# Substitutions in a minibinder against a DUF4309 protein

The target was the DUF4309 domain-containing protein of Aneurinibacillus aneurinilyticus.

Target sequence: MKKSKNLLYLFAATALITPAISPIATHNVEAATIQKQAPYISKDLLDLAKKGYLKGASTVYKIGTQYKTVKKYLTGKKIHGSEHTNSFVIGKTMIGFASRQFEKVYSTDKIITLSVEKPYVSADTVKKALGKPYKEDIYANGKAYRLIYLTGNQYVFIDGNFEYKTVNISVIDKKSWDMIP

Starting binder: SEEERKKRREMMKKVMEEAMKKYEEAKKKLEESESSEDSDSSDEDEEEYEDALAKLMQYLLLYSDFFKD

Predicted structure:
């Protein structure tokens, strides 16, 4: 069954003249010719990160929030363990808890990372929007980068990869991160 | 030793490249599945995409060892 009429109606209510779901090629060309900044990379990213939030993610996920507070939103999601974090993915947002045990999250474990994947933007585009980073690292012969911003008690990592056309944006508890060996 | 650091760095680069490859493959497969009317295939592809995305994001965060050394 198709719901394209309902989808067009919804987008027509939010989209002005052109269909919001138009073919990628036409939309991408117009976006490429006038887009100098990615809307997901703006100064409010740092303002929200200072408060412990990731721009674009649900505000129930805040750096320092205990698992017991958000457990009901994570029910049924797979735990992705690592040496330093146990993480869940909801939609395109990853929520990382401090790890005490591989693939086990205790009720008092706290959120220490929030991450989202977005379309690629260059390091220069990010620096134009956010200013000089606390730290900059360029690798893969210039095709990948990590820019680190420091705001309040949080890092913001911007990890770009041109080959895969992606950028990953993370808000990270600085104290917890600095204690990782 | 310098040799051990270089070996770990090269291993982490390979792990990262594999994670990127799996993520892009899962993303492409999901996009193809969403243009289909087979909802069961789309649900499975979404789970694969979320798994690949989680692994990629975890490796990006842990990649700090590569930059610290």
């Amino acid at each position: 069954m198709k719901k394209s009429k309902n989808l067009l109606y919804l987008f027509a209510a939010t989209a002005l003249i052109t269909p919001a779901i138009s073919p990628i090629a036409t939309h991408n060309v117009e976006a490429a010719t006038i887009q100098k900044q990615a809307p997901y990379i703006s100064k409010d990213l740092l303002d929200l990160a200072k408060k412990g939030y990731l721009k674009g993610a649900s505000t129930v996920y805040k750096i320092g929030t205990q698992y017991k507070t958000v457990k009901k939103y994570l029910t049924g999601k797979k735990i992705h363990g690592s040496e330093h974090t146990n993480s869940f993915v909801i939609g395109k947002t990853m929520i990382g808890f401090a790890s005490r045990q591989f693939e086990k999250v205790y009720s008092t474990d706290k959120i220490i990372t929030l991450s989202v994947e977005k379309p690629y933007v260059s390091a220069d585009t990010v620096k134009k929007a956010l200013g000089k980073p606390y730290k900059e690292d360029i690798y893969a012969n210039g095709k990948a980068y990590r820019l680190i911003y420091l705001t309040g008690n949080q890092y913001v990592f911007i990890d770009g990869n041109f080959e895969y056309k992606t950028v990953n944006i993370s808000v990270i508890d600085k104290k917890s991160w600095d204690m990782i060996p | 030793s310098e040799e051990e650091r270089k070996k770990r760095r090269e291993m982490m680069k390979k792990v990262m490249e594999e994670a990127m490859k799996k993520y892009e493959e899962a993303k492409k497969k999901l996009e193809e599945s969403e243009s289909s009317e087979d909802s069961d295939s789309s649900d499975e592809d979404e789970e694969e995409y979320e798994d690949a995305l989680a692994k990629l994001m975890q490796y990006l965060l842990l990649y700090s060892d590569f930059f610290k050394d």

Binding was never measured; every structure and outcome below was a computed prediction.

## Met57Glu and Leu60Gly

The mutant carrying Met57Glu and Leu60Gly was predicted to bind far worse than the reference, the best design so far (here the starting binder). In the binder's second helix, Met57 had packed against target Met94, Ser115, Val116 and Glu117, and Leu60 against target Asn168. The mutant had no reliable pose. Glutamate may have repelled target Glu117, and glycine may have destabilized the helix.

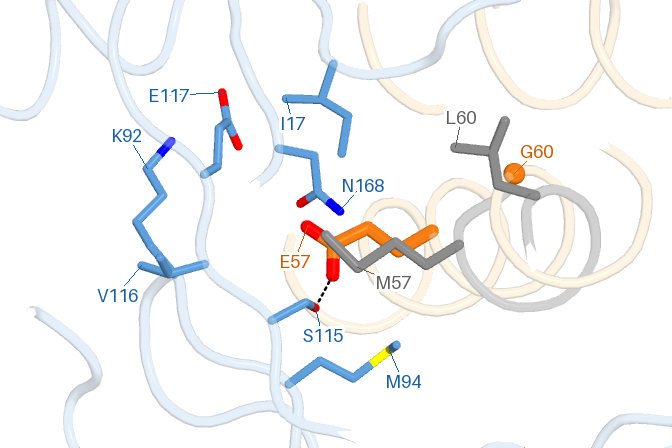
Met57Glu and Leu60Gly, old side chains gray and new orange, with target residues including Met94, Glu117 and Asn168 in blue. Throughout, dashed lines are the polar contacts of just the one model drawn; only those that persist from model to model count as bonds in the text.

## Gln58Ser

For Gln58Ser, the prediction was weaker binding. Binder Gln58 had packed on target Met94 and hydrogen-bonded to target Ser87 and the His80 backbone. The mutant could not be placed with confidence; serine was probably too short to bridge these partners.

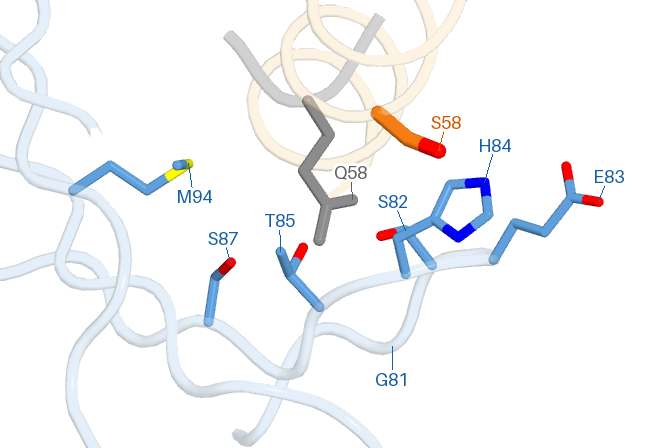
Gln58Ser with target Ser82, Ser87 and Met94.

## Met57Arg

With Met57Arg in place, the reference was expected to remain the better binder. Arginine added hydrogen bonds to target Ser115 and Asn168 but no longer packed on target Glu117, and binder Glu50 lost its salt bridge to target Lys77. The new bonds apparently did not offset a poorer fit.

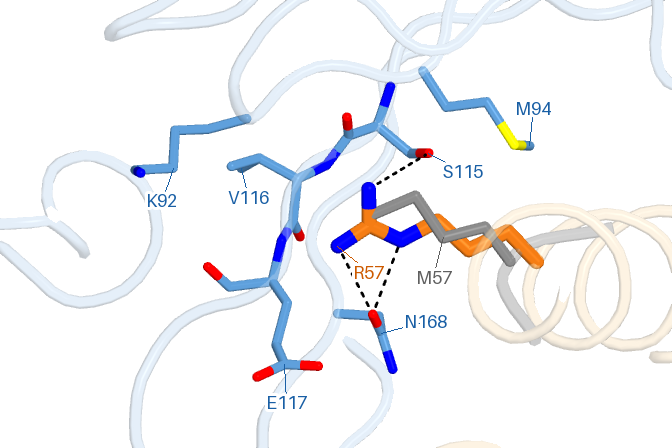
Met57Arg with target Ser115, Glu117 and Asn168.

## Lys27Phe, Glu37Met, Gln58Tyr and Leu61Asn

The mutant with Lys27Phe, Glu37Met, Gln58Tyr and Leu61Asn engaged the target far less strongly than the reference in the prediction. No dependable pose emerged. Binder positions 27 and 37 had lacked steady contacts, so suspicion fell on replacing Gln58 and on putting a polar group where Leu61 had touched target Thr113, Phe157, Ile172 and Trp177.

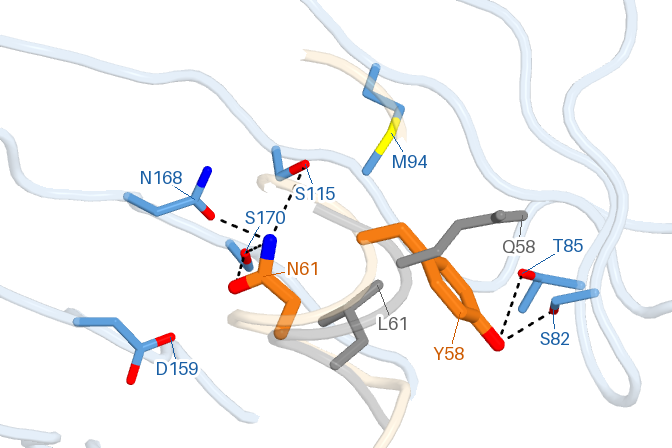
Leu61Asn and Gln58Tyr with target Thr85, Met94 and Ser170.

## Lys27Arg and Leu60Ala

Once Lys27Arg and Leu60Ala were made, the modelled grip was looser than that of the reference. The binder shifted, and its Arg27 hydrogen-bonded to the backbone of target Tyr164. Binder Ala60 kept a backbone hydrogen bond to target Arg146 but lost leucine's packing on target Asn168, a plausible cost.

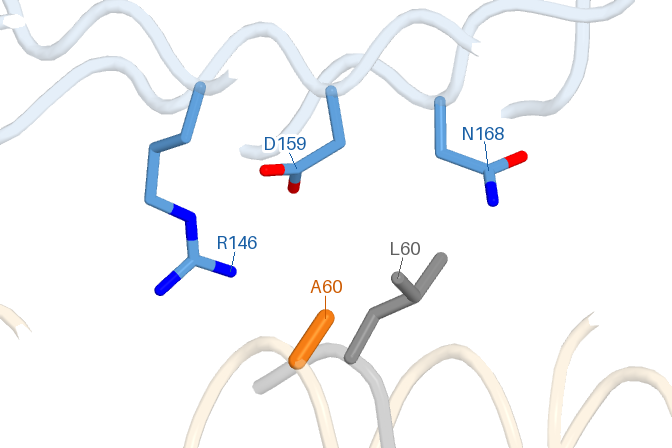
Leu60Ala with target Arg146, Asp159 and Asn168.

## Met57Arg and Gln58Ser

Carrying both Met57Arg and Gln58Ser, the binder was predicted to underperform the reference. Each substitution had been unfavorable alone, and together they yielded no trustworthy pose.

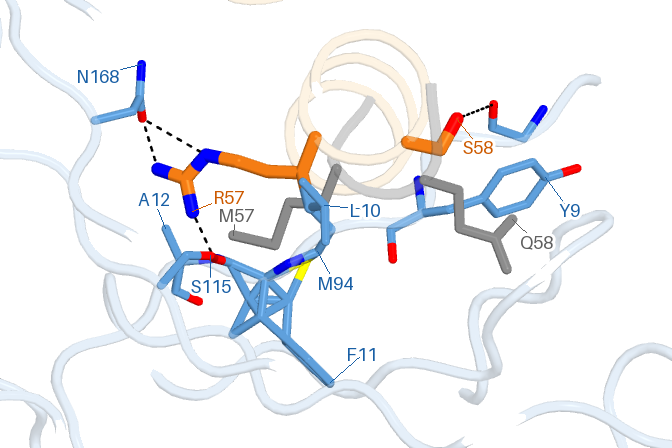
Met57Arg and Gln58Ser with target Leu7, Phe11, Met94 and Asn168.

## Ala54Tyr and Gln58Met

For Ala54Tyr with Gln58Met, the computed verdict was no real difference. In a shifted pose, binder Met58 touched only target Met94, without glutamine's hydrogen bonds. Binder Tyr54 covered target His80, Ser87 and Met94, where alanine had reached only His80, so the ring may have compensated.

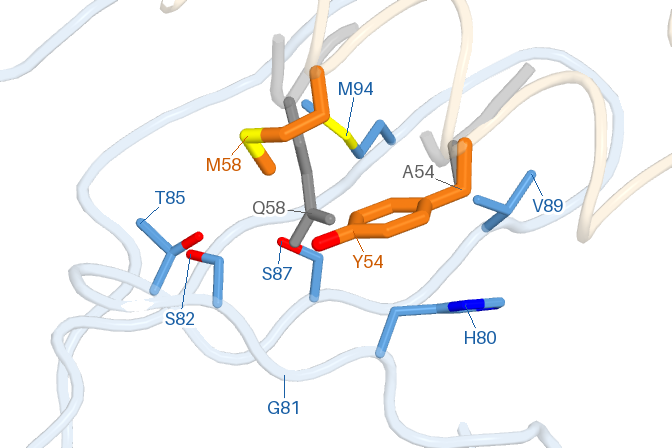
Gln58Met and Ala54Tyr with target His80, Ser87 and Met94.

## Gln58Glu

Gln58Glu left the reference the better predicted binder. The pose moved, and glutamate contacted target Ser82 and the Glu83 backbone instead of His80 and Ser87. Though similar in size to glutamine, it lacks the amide's hydrogen-bond donor, which probably mattered at the target's His80 backbone.

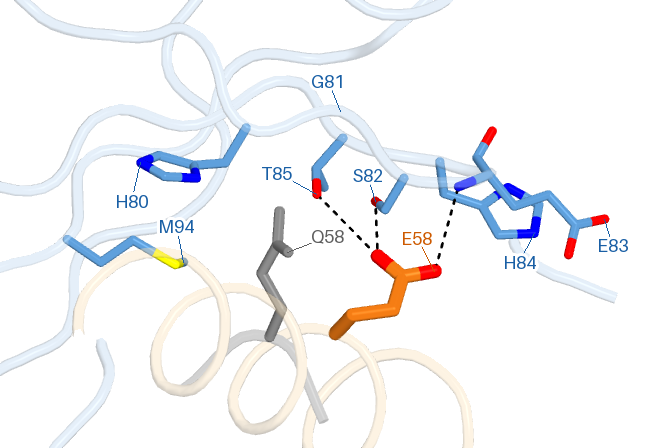
Gln58Glu with target His80, Ser82 and Glu83.

## Leu61Ala

The Leu61Ala mutant was predicted to engage the target more strongly than the reference. Alanine gave up target Phe157 but still touched target Thr113 and Ile172, and its backbone hydrogen-bonded to target Trp177. Binder Glu47 gained a salt bridge to target Lys78. Leucine's shape may have hindered seating of the helix. This mutant became the reference.

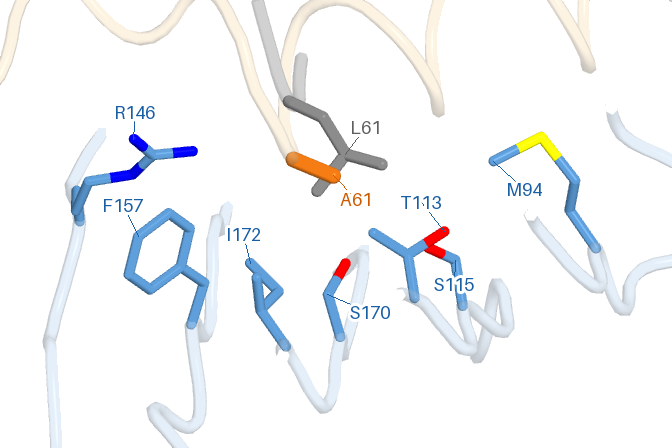
Leu61Ala with target Thr113, Phe157 and Ile172.

## Met20Phe, Asp40Glu, Ala61Ile and Leu62Phe

Met20Phe, Asp40Glu, Ala61Ile and Leu62Phe together tightened the modelled grip relative to the reference. The pose shifted. In the binder's first helix, Phe20 added target Asn161 to the existing Tyr164 contact. Binder Ile61 packed on target Ser170, and Phe62 exchanged target Thr113 for Trp177 while keeping His84, Thr85 and Ile180. Binder position 40 stayed out of contact. Broader nonpolar packing probably helped, though no substitution could be credited alone. All four were carried forward.

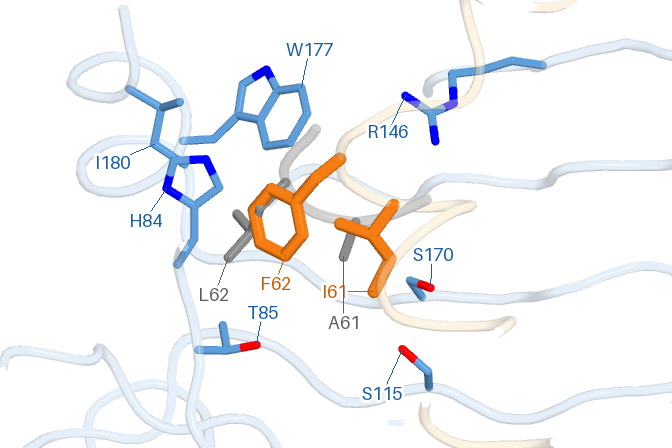
Leu62Phe and Ala61Ile with target His84, Ser170, Trp177 and Ile180.

## Glu50Asn and Met57His

The binder carrying Glu50Asn and Met57His was predicted to outperform the reference. Binder Asn50 touched target Val89, as glutamate had. Binder His57 preserved methionine's packing and added hydrogen bonds to target Ser115, Glu117 and Asn168. Unlike arginine, the compact ring seemed to supply polar bonds without sacrificing fit, although it was not tested alone. Both substitutions entered the reference.

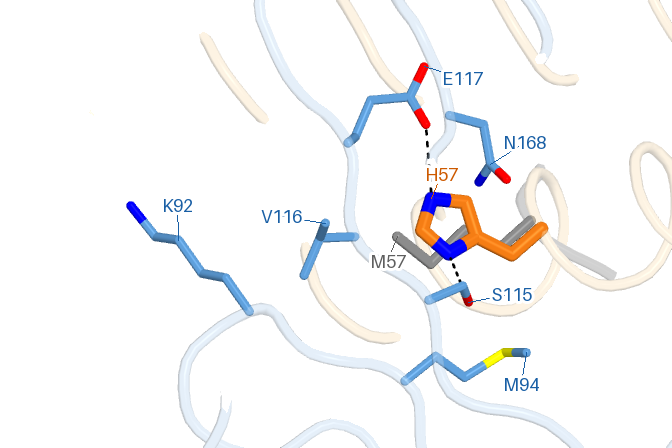
Met57His with target Ser115, Glu117 and Asn168.

## Lys13Glu and Leu53Trp

For Lys13Glu with Leu53Trp, the prediction was weaker binding. Binder Glu13 newly touched target Tyr139. Binder Trp53 spread beyond leucine's partners, target Val89 and Lys92, onto Ser115 and Val116, which binder His57 lost as the pose shifted. The large ring probably competed with its neighbor for the same surface.

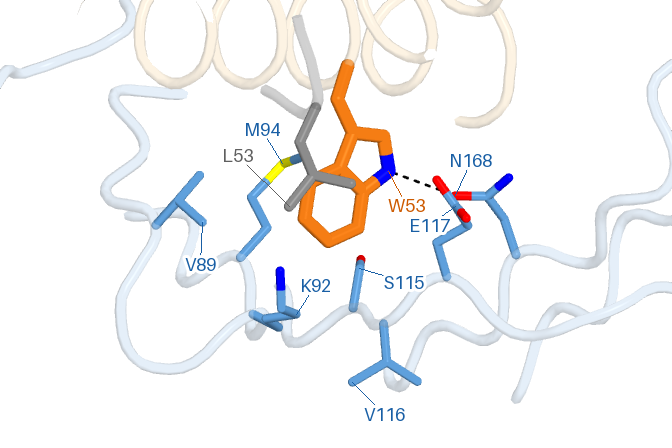
Leu53Trp with target Val89, Lys92, Ser115 and Val116.

## Glu24Lys, Ala54Ser, Leu56Tyr and Asp65Ser

With Glu24Lys, Ala54Ser, Leu56Tyr and Asp65Ser, the reference remained by far the better predicted binder. Binder Ser54 still touched target His80, Tyr56 only grazed the target, and Lys24 and Ser65 made no steady contact. The binder moved, losing its packing on target Lys92 and the bond from its His57 to target Glu117. The contacts singled out no culprit.

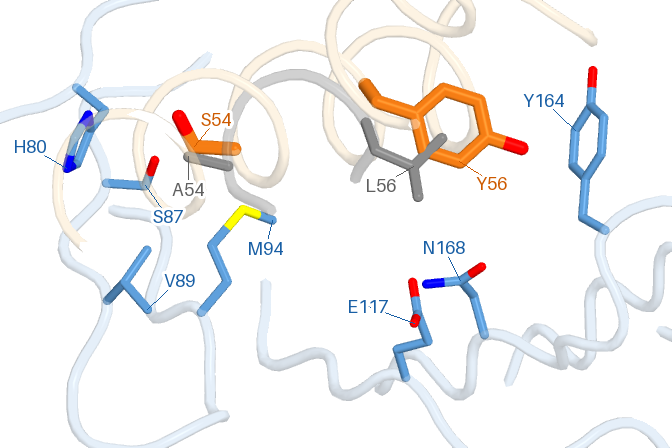
Ala54Ser and Leu56Tyr with target His80, Tyr164 and Asn168.

## Lys21Met and Gln58Ser

The mutant with Lys21Met and Gln58Ser was predicted to engage the target far less strongly than the reference. Binder Met21 only brushed target Tyr164, where lysine had packed. Binder Ser58 lacked the hydrogen bonds to target His80 and Ser87, the likely main cost given its earlier effect alone.

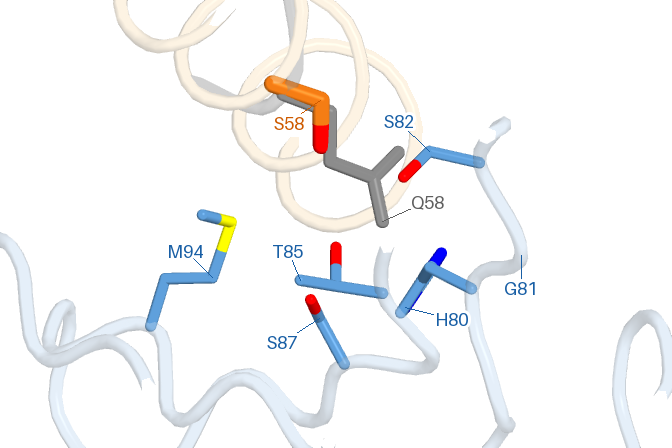
Gln58Ser with target His80, Ser87 and Met94.

## Ala54Lys and Phe62Leu

Once Ala54Lys and Phe62Leu were made, the expected grip was far looser than that of the reference. No convincing pose was found. Lysine placed a long, charged chain where alanine had met target His80, and leucine removed the ring that had packed on target Trp177. Either could have contributed.

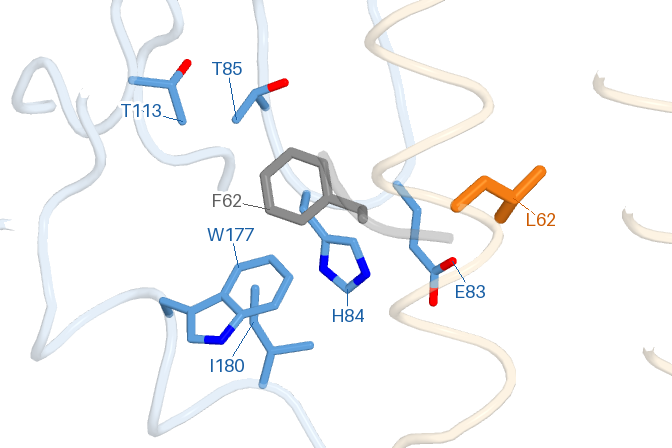
Phe62Leu, laid onto the earlier design's pose, with target His84, Trp177 and Ile180.

## Glu17Lys and Glu47Phe

Carrying Glu17Lys and Glu47Phe, the binder was predicted to underperform the reference. Binder position 17 still only grazed target Tyr164. Binder Phe47 packed on target Lys78, which glutamate had only skimmed, while Ile61 lost target Thr113 and Ile172. Removing negative charge near Lys78 may have hurt, but the contacts left the cause unclear.

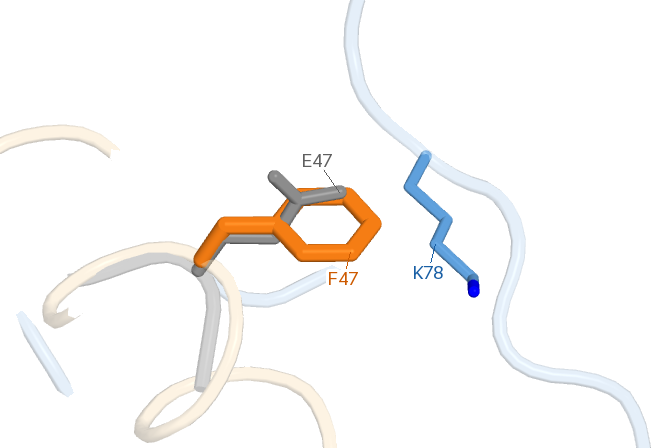
Glu47Phe with target Lys78.

## Phe62Tyr and Phe67His

For Phe62Tyr with Phe67His, the computed verdict was far weaker binding. Binder Tyr62 kept phenylalanine's partners and hydrogen-bonded to target Thr113. Binder His67 reached target Lys135, Asp137 and Arg146, whereas phenylalanine had only brushed Tyr139. However, the pose shifted and binder His57 lost its bonds to target Ser115 and Glu117, suggesting that the new contacts came at the expense of central ones.

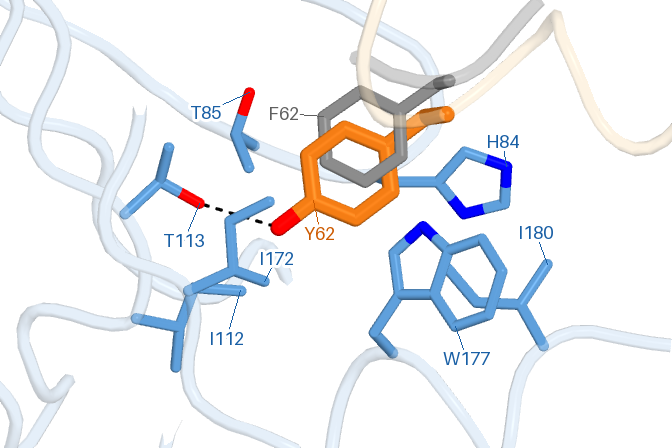
Phe62Tyr with target His84, Thr113 and Trp177.

## What the predictions favored

The best design carried Met20Phe, Asp40Glu, Glu50Asn, Met57His, Leu61Ile and Leu62Phe. It had a confidently modelled interface and was predicted to bind far better than the starting binder.

Final binder: SEEERKKRREMMKKVMEEAFKKYEEAKKKLEESESSEDSESSDEDEEEYNDALAKLHQYLIFYSDFFKD

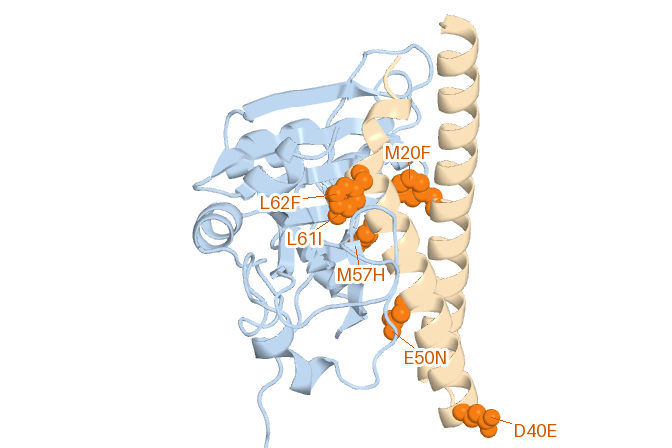
The final complex, target pale blue and binder pale orange, with side chains that differ from the start as orange spheres.

The predictions favored a second helix with hydrogen-bonding side chains at its center: binder His57 facing target Ser115, Glu117 and Asn168, and binder Gln58 bridging target His80 and Ser87. Nonpolar residues flanked them, with binder Leu53 on target Val89 and Lys92, Leu60 on target Asn168, and Ile61 and Phe62 around target Trp177. Position 61 also did better with alanine than with leucine. Farther out, binder Phe20 covered target Tyr164, and Asp51 paired with target Lys78. Several of these preferences rested on combined substitutions.

The predictions disfavored arginine at binder position 57 and serine or glutamate at 58; replacing Gln58 was tolerated only as methionine alongside Tyr54. More tentatively, they argued against glutamate at 57, small residues at 60, asparagine at 61, lysine at 54, tryptophan at 53, and leucine or tyrosine at 62. Added contacts that disturbed the central hydrogen bonds tended to accompany weaker predicted binding.